# Fitting a helical minibinder to a GyrI-like protein

How can a binder cover a surface that mixes nonpolar patches with charges of both signs? Nonpolar groups gain from burial, while charged groups pay for any water they lose. This is the problem posed by a largely helical site on a GyrI-like small molecule binding domain-containing protein from Actinomycetes.

Target sequence: MTLPAAGDEPATATIGAATFLSTTGQGVPGTDEFYAAKAKLGAAAGQLGHSGPIEILYWFEPEHGDVGIADFYWTVPLEHLRWRMLVHVPDDITLPAELAAALTDAGLFLFPYKEGKVVQVMHHGPFAGEDETMKRLGAYADAHGLRRRGPHHEIHLDTFDRTTPQDHFRTILRDPVT

Starting minibinder, 72 residues: SITDNMTPADLRRYTESLKRIEDTKAEMVIVAERSKKRGGEEKRDDAIEYKELSDLLRIAQGAARSLEKKAA

Computed backbone of the complex, before any changes:
Amino acid sequence: MTLPAAGDEPATATIGAATFLSTTGQGVPGTDEFYAAKAKLGAAAGQLGHSGPIEILYWFEPEHGDVGIADFYWTVPLEHLRWRMLVHVPDDITLPAELAAALTDAGLFLFPYKEGKVVQVMHHGPFAGEDETMKRLGAYADAHGLRRRGPHHEIHLDTFDRTTPQDHFRTILRDPVT
Amino acid sequence: SITDNMTPADLRRYTESLKRIEDTKAEMVIVAERSKKRGGEEKRDDAIEYKELSDLLRIAQGAARSLEKKAA
Repeated sequence: MTLPAAGDEPATATIGAATFLSTTGQGVPGTDEFYAAKAKLGAAAGQLGHSGPIEILYWFEPEHGDVGIADFYWTVPLEHLRWRMLVHVPDDITLPAELAAALTDAGLFLFPYKEGKVVQVMHHGPFAGEDETMKRLGAYADAHGLRRRGPHHEIHLDTFDRTTPQDHFRTILRDPVT
Repeated sequence: SITDNMTPADLRRYTESLKRIEDTKAEMVIVAERSKKRGGEEKRDDAIEYKELSDLLRIAQGAARSLEKKAA
């Protein structure tokens, strides 16, 4: 299993198709609902033998208009933020009917996803510092004539809960572009 | 026994699933017993926790049974 990677400077990359165990929700990250969903997904993925990083896709519904890269979290009130949490699973995963039903009943679904051309960068440290890193990513995209075309993607290379100190977190910030 | 037919990787997953089943059942007993002594919001929170544990129990049981069927 190859872990997702990004450099410390913004760059383009091409991300191939992959399959994930996933769950969705809405609202401000860091709520009880957010952390409960994250914990359930992690535990369920572990039961299936898969323990890679938690990744999260973020978007707003189309009625909120196009939202850029640099100001993604600061354009629309976050109670409207949609999220899908992901743990990578093999593309050929086969779920027997009883197990598939248990996952569905728990709000967990297989999600195939081909992200394609992206811009990405490693963010070091607390999530609160992402505003500066997002500005750098957006400026890179602008300089290369690239525009966000899909969900904002964060990949958490370090396990965390509500109380985990954030000083050494590594988070890949990634946006699919056209 | 059925475990004799499992690969080493499947045996590790199976053993972990059985442990998760036992641990989850024990935690559900603790939550249920605690909830008998509580009311209001605390009891409501206990019901939510119990449901989350029940979901995980079903997943662990399904995972274990899937490995048993594969080894049969």

All structures and binding effects here are inferred by computation, not observed in experiments. Each variant is compared with the reference, meaning the best design so far, and mutations are always in the binder.

## Helix 2 and the target's charged side chains

Binder D55, on helix 2, forms a salt bridge with target K40 and rests against target A106. What does D55→W do?

Result: The mutation is computed to be strongly unfavorable, and no reliable binding pose emerges. Tryptophan cannot replace the charge pairing, and its bulk may also be hard to accommodate.

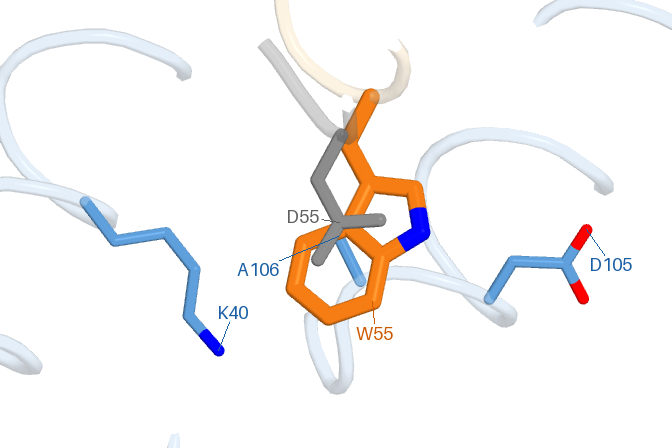
D55→W beside target K40, D105 and A106, with the old side chain gray, the new one orange and target residues blue. Dashes in these pictures mark polar contacts in a single prediction; the text follows the consensus of the predictions, so the two can differ.

Binder E42, also on helix 2, has no lasting contact with the target. How does E42→A fare?

Result: The change is computed to be neutral and is not kept. Alanine also stays clear of the target, and a new hydrogen bond from binder R13 to the backbone of target L48 brings no evident benefit.

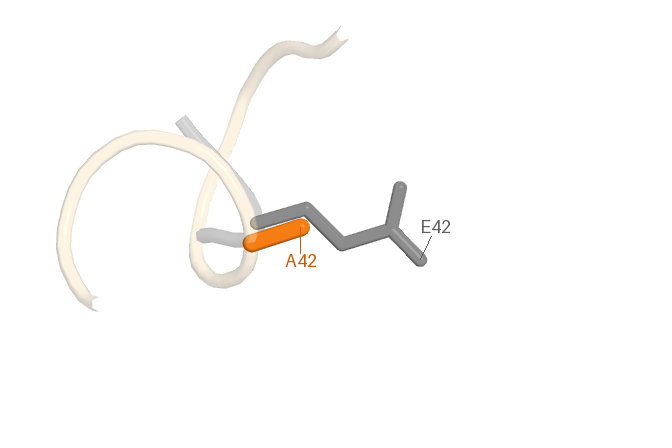
E42→A, with no target residue near enough to be drawn.

What if D55→L puts leucine in place of the aspartate that meets target K40 and A106?

Result: This is computed to be unfavorable, and the binder cannot be placed with confidence. Leucine resembles aspartate in shape, which suggests that the missing charge matters.

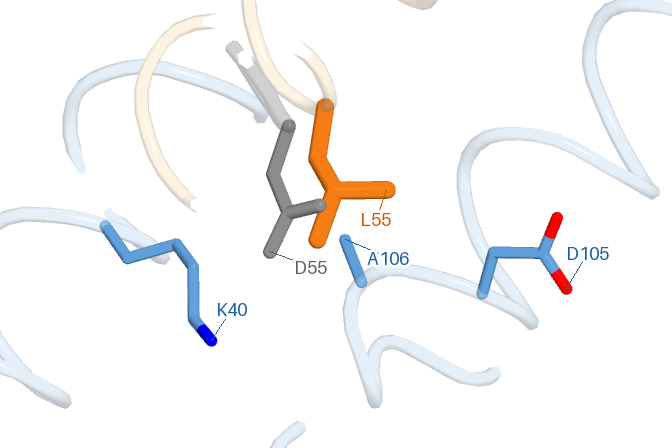
D55→L beside target K40, D105 and A106.

Binder D45, on helix 2, makes no persistent target contact. What comes of reversing its charge with D45→R?

Result: The reversal is computed to be favorable, and this variant becomes the reference. R45 lies against target D32 in a salt bridge, and neighboring binder R44 now pairs with target D32 and E33. These attractions appear to outweigh the costs: binder E41 approaches the like-charged D32, binder R58 leaves target A102 and D105, and binder I59 leaves target Q47.

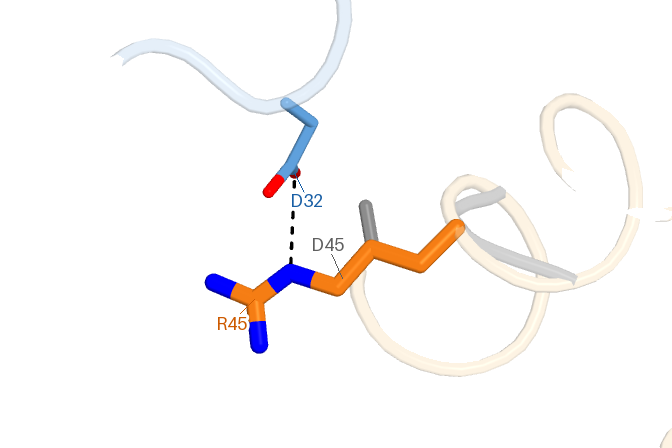
D45→R near target D32, with the old binder laid onto the new pose.

With binder R44 now bridging to target D32 and E33, what is the effect of R44→A?

Result: The truncation is computed to be unfavorable. Alanine has no stable target contact. Binder E41 no longer sits near target D32, but that relief probably cannot repay the lost salt bridges.

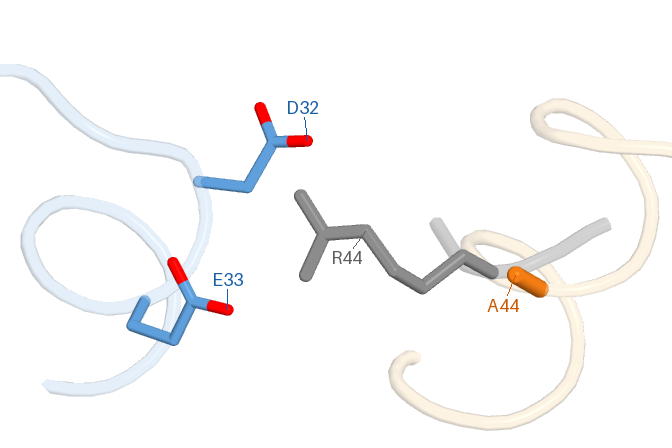
R44→A beside target D32 and E33.

## Helix 1 and the polar contacts

Binder R20, on helix 1, leans on target Q47. Does R20→M change anything?

Result: The effect is computed to be about neutral, so arginine stays. Methionine also rests on target Q47, which gains a hydrogen bond from binder S17 and contact with binder I59, while binder R44 loses its bridge to target D32. The gains and the loss may cancel.

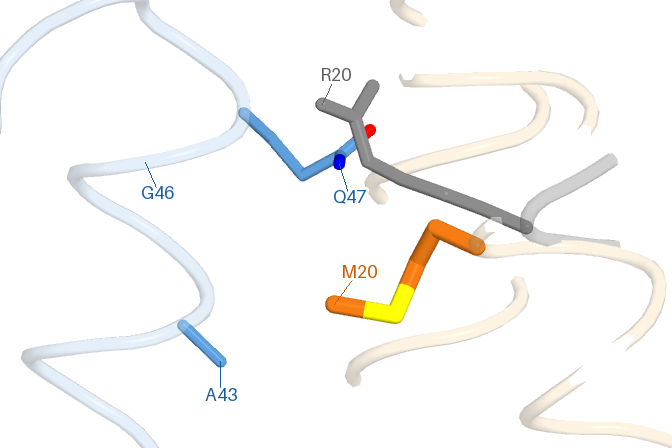
R20→M near target A43, G46 and Q47.

What about R20→K, which exchanges the same arginine beside target Q47 for another positive residue?

Result: Lysine is computed to be unfavorable. It still touches Q47, and the contacts do not explain the decline. Since methionine is tolerated, positive charge alone seems not to be what this position needs.

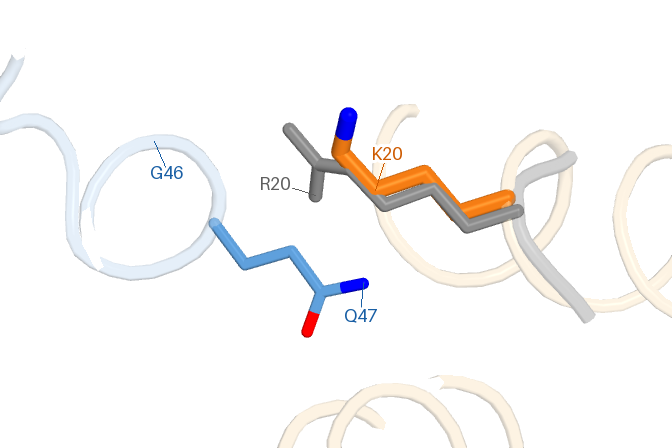
R20→K near target G46 and Q47.

R44→N puts a neutral amide where arginine pairs with target D32 and E33. How does it compare?

Result: The variant is computed to be unfavorable. Asparagine holds no target contact, and binder D55 packs less against target K40, although binder R58 regains its bridge to target D105. Taken with the alanine variant, this suggests that position 44 needs reach and positive charge.

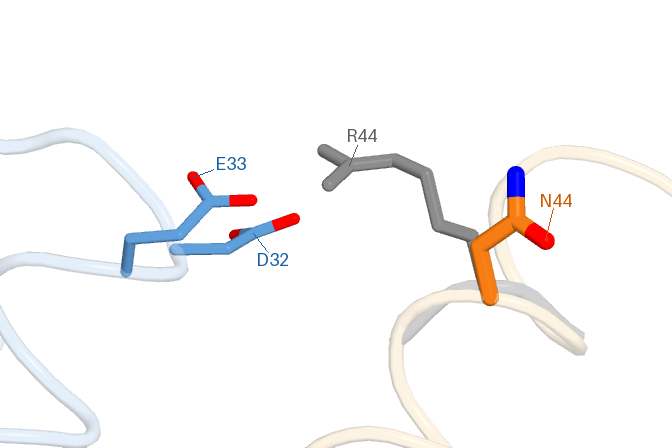
R44→N beside target D32 and E33.

## The face of helix 2 from position 52 to 62

In the reference, binder D55 touches target A106 and K40 and pairs with the lysine's charge. What follows from D55→A?

Result: This is computed to be strongly unfavorable. Alanine only grazes those residues, and binder R44 loses its bridge to target E33. With small, medium and large uncharged replacements all faring poorly, the carboxylate is the likely asset here.

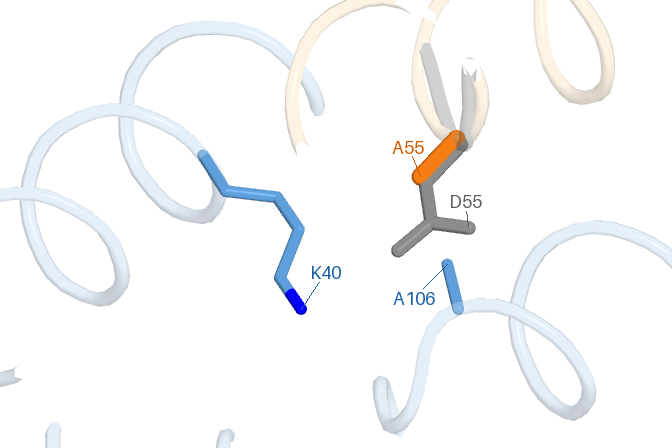
D55→A beside target K40 and A106.

Binder G62 makes only glancing contact with target E98 and L99. What happens with G62→F?

Result: Phenylalanine is computed to be unfavorable. It lies against target E98, L99 and A102, but packing is lost between binder R65 and target E98, and between binder D55 and target K40. The ring may gain its own contacts by unseating others along the helix.

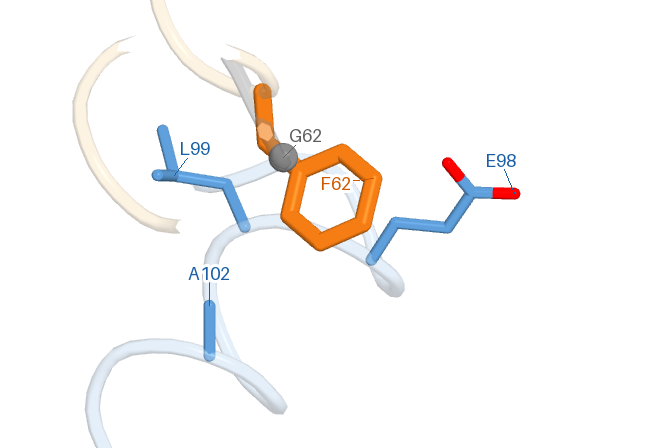
G62→F near target E98, L99 and A102.

Binder E52 lies against target K40. How does the shorter, nonpolar side chain of E52→V fare?

Result: The mutation is computed to be strongly favorable and joins D45→R in the reference. Valine keeps the K40 contact and adds target A36. It probably suits the nonpolar surface formed by the alanine's methyl group and the lysine's hydrocarbon stem, without the cost of stripping water from a carboxylate.

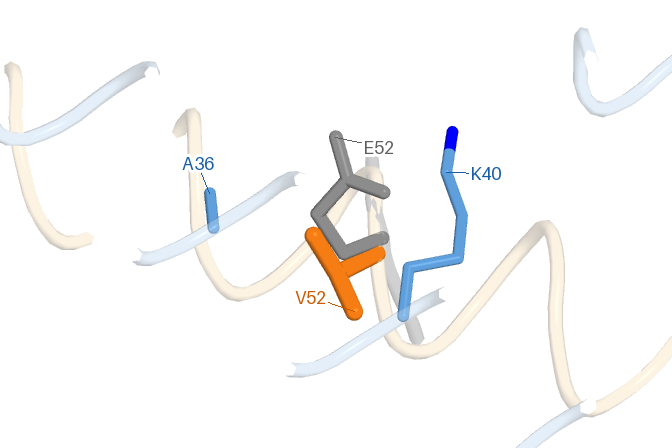
E52→V beside target A36 and K40.

Binder L56 sits on target A43 and A44. What does L56→H do there?

Result: Histidine is computed to be strongly unfavorable, leaving no dependable pose. A rigid, polar ring is plausibly a poor match for alanine side chains, which offer no hydrogen-bond partners.

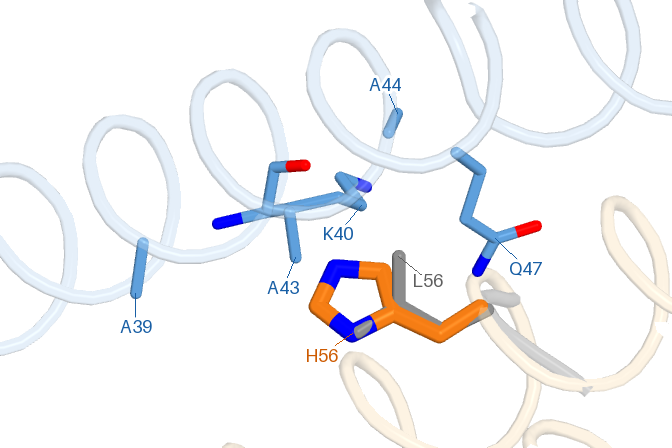
L56→H near target A39, K40, A43, A44 and Q47, with the variant laid onto the earlier design's pose.

And if L56→G removes the side chain that covers target A43 and A44?

Result: Removal is computed to be unfavorable. Glycine makes no lasting contact, and the salt bridge from binder D55 to target K40 disappears, though binder S17 and R20 gain hydrogen bonds to target Q47. Both substitutions point to a need for nonpolar filling, and glycine may also loosen the helix.

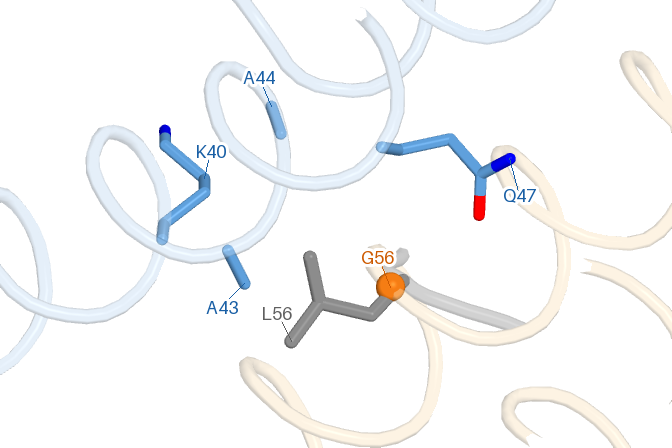
L56→G near target K40, A43, A44 and Q47.

Binder V52 touches target A36 and K40. What if V52→D places a negative charge beside that lysine?

Result: The exchange is computed to be strongly unfavorable. Aspartate does form a salt bridge with K40, but it gives up A36. Valine outperforms both acidic residues, so nonpolar packing seems worth more here than charge pairing.

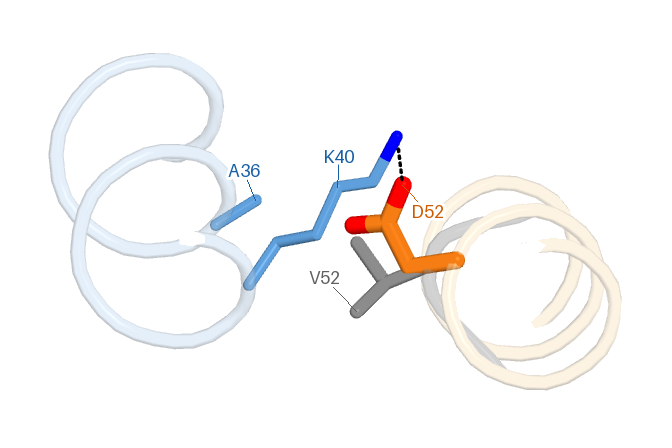
V52→D beside target A36 and K40.

Binder G62 still only brushes target E98 and L99. What does adding a methyl group with G62→A bring?

Result: Alanine is computed to be favorable and is carried forward. It settles against E98 and L99. Binder S17 and R20 gain hydrogen bonds to target Q47 and the target G46 backbone, respectively, and binder L56 reaches target K40, while the backbone of binder A60 loses its bond to Q47. A methyl group likely fills a gap too small for phenylalanine, and may also steady the helix.

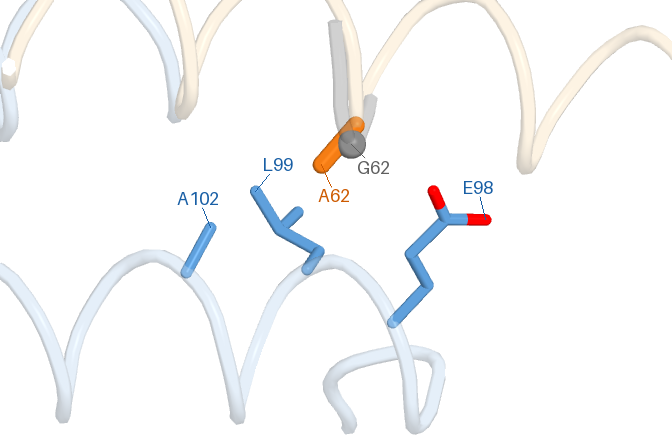
G62→A near target E98, L99 and A102.

## The whole interface

The best design of the series carries D45→R/E52→V/G62→A. Relative to the start it is computed to be strongly favorable, and its interface is predicted with confidence.

Final sequence: SITDNMTPADLRRYTESLKRIEDTKAEMVIVAERSKKRGGEEKRRDAIEYKVLSDLLRIAQAAARSLEKKAA

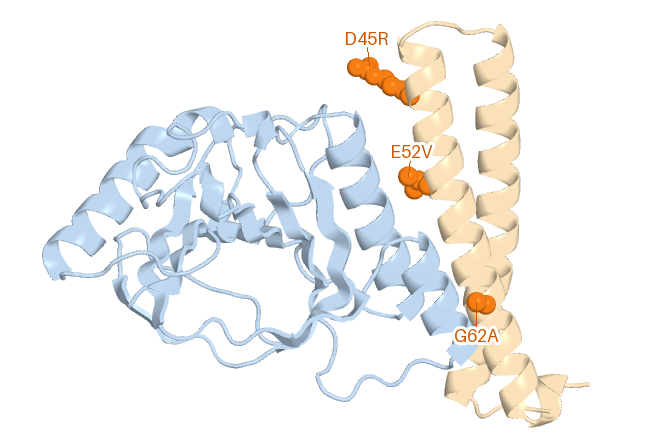
The final complex, with the target pale blue, the binder pale orange and side chains that differ from the start as orange spheres.

What does this target want from a binder? The predictions favor a helix with nonpolar side chains sized to the surface: valine at 52 against target A36 and K40, leucine at 56 over target A43 and A44, and alanine at 62 against target E98 and L99. They also favor aspartate at 55 to pair with target K40, and arginines at 44 and 45 facing the acidic patch of target D32 and E33.

On helix 1, position 20 accepts arginine or methionine better than lysine. Binder I59 and A63 add packing, and binder R65 and K69 pair with target E98, though no variant tests their importance.

The predictions argue against removing the charge at 44 or 55, placing an acid at 52, using histidine or glycine at 56, or putting a large ring at 62. They reward a new salt bridge or extra contact only when it suits the surrounding interface.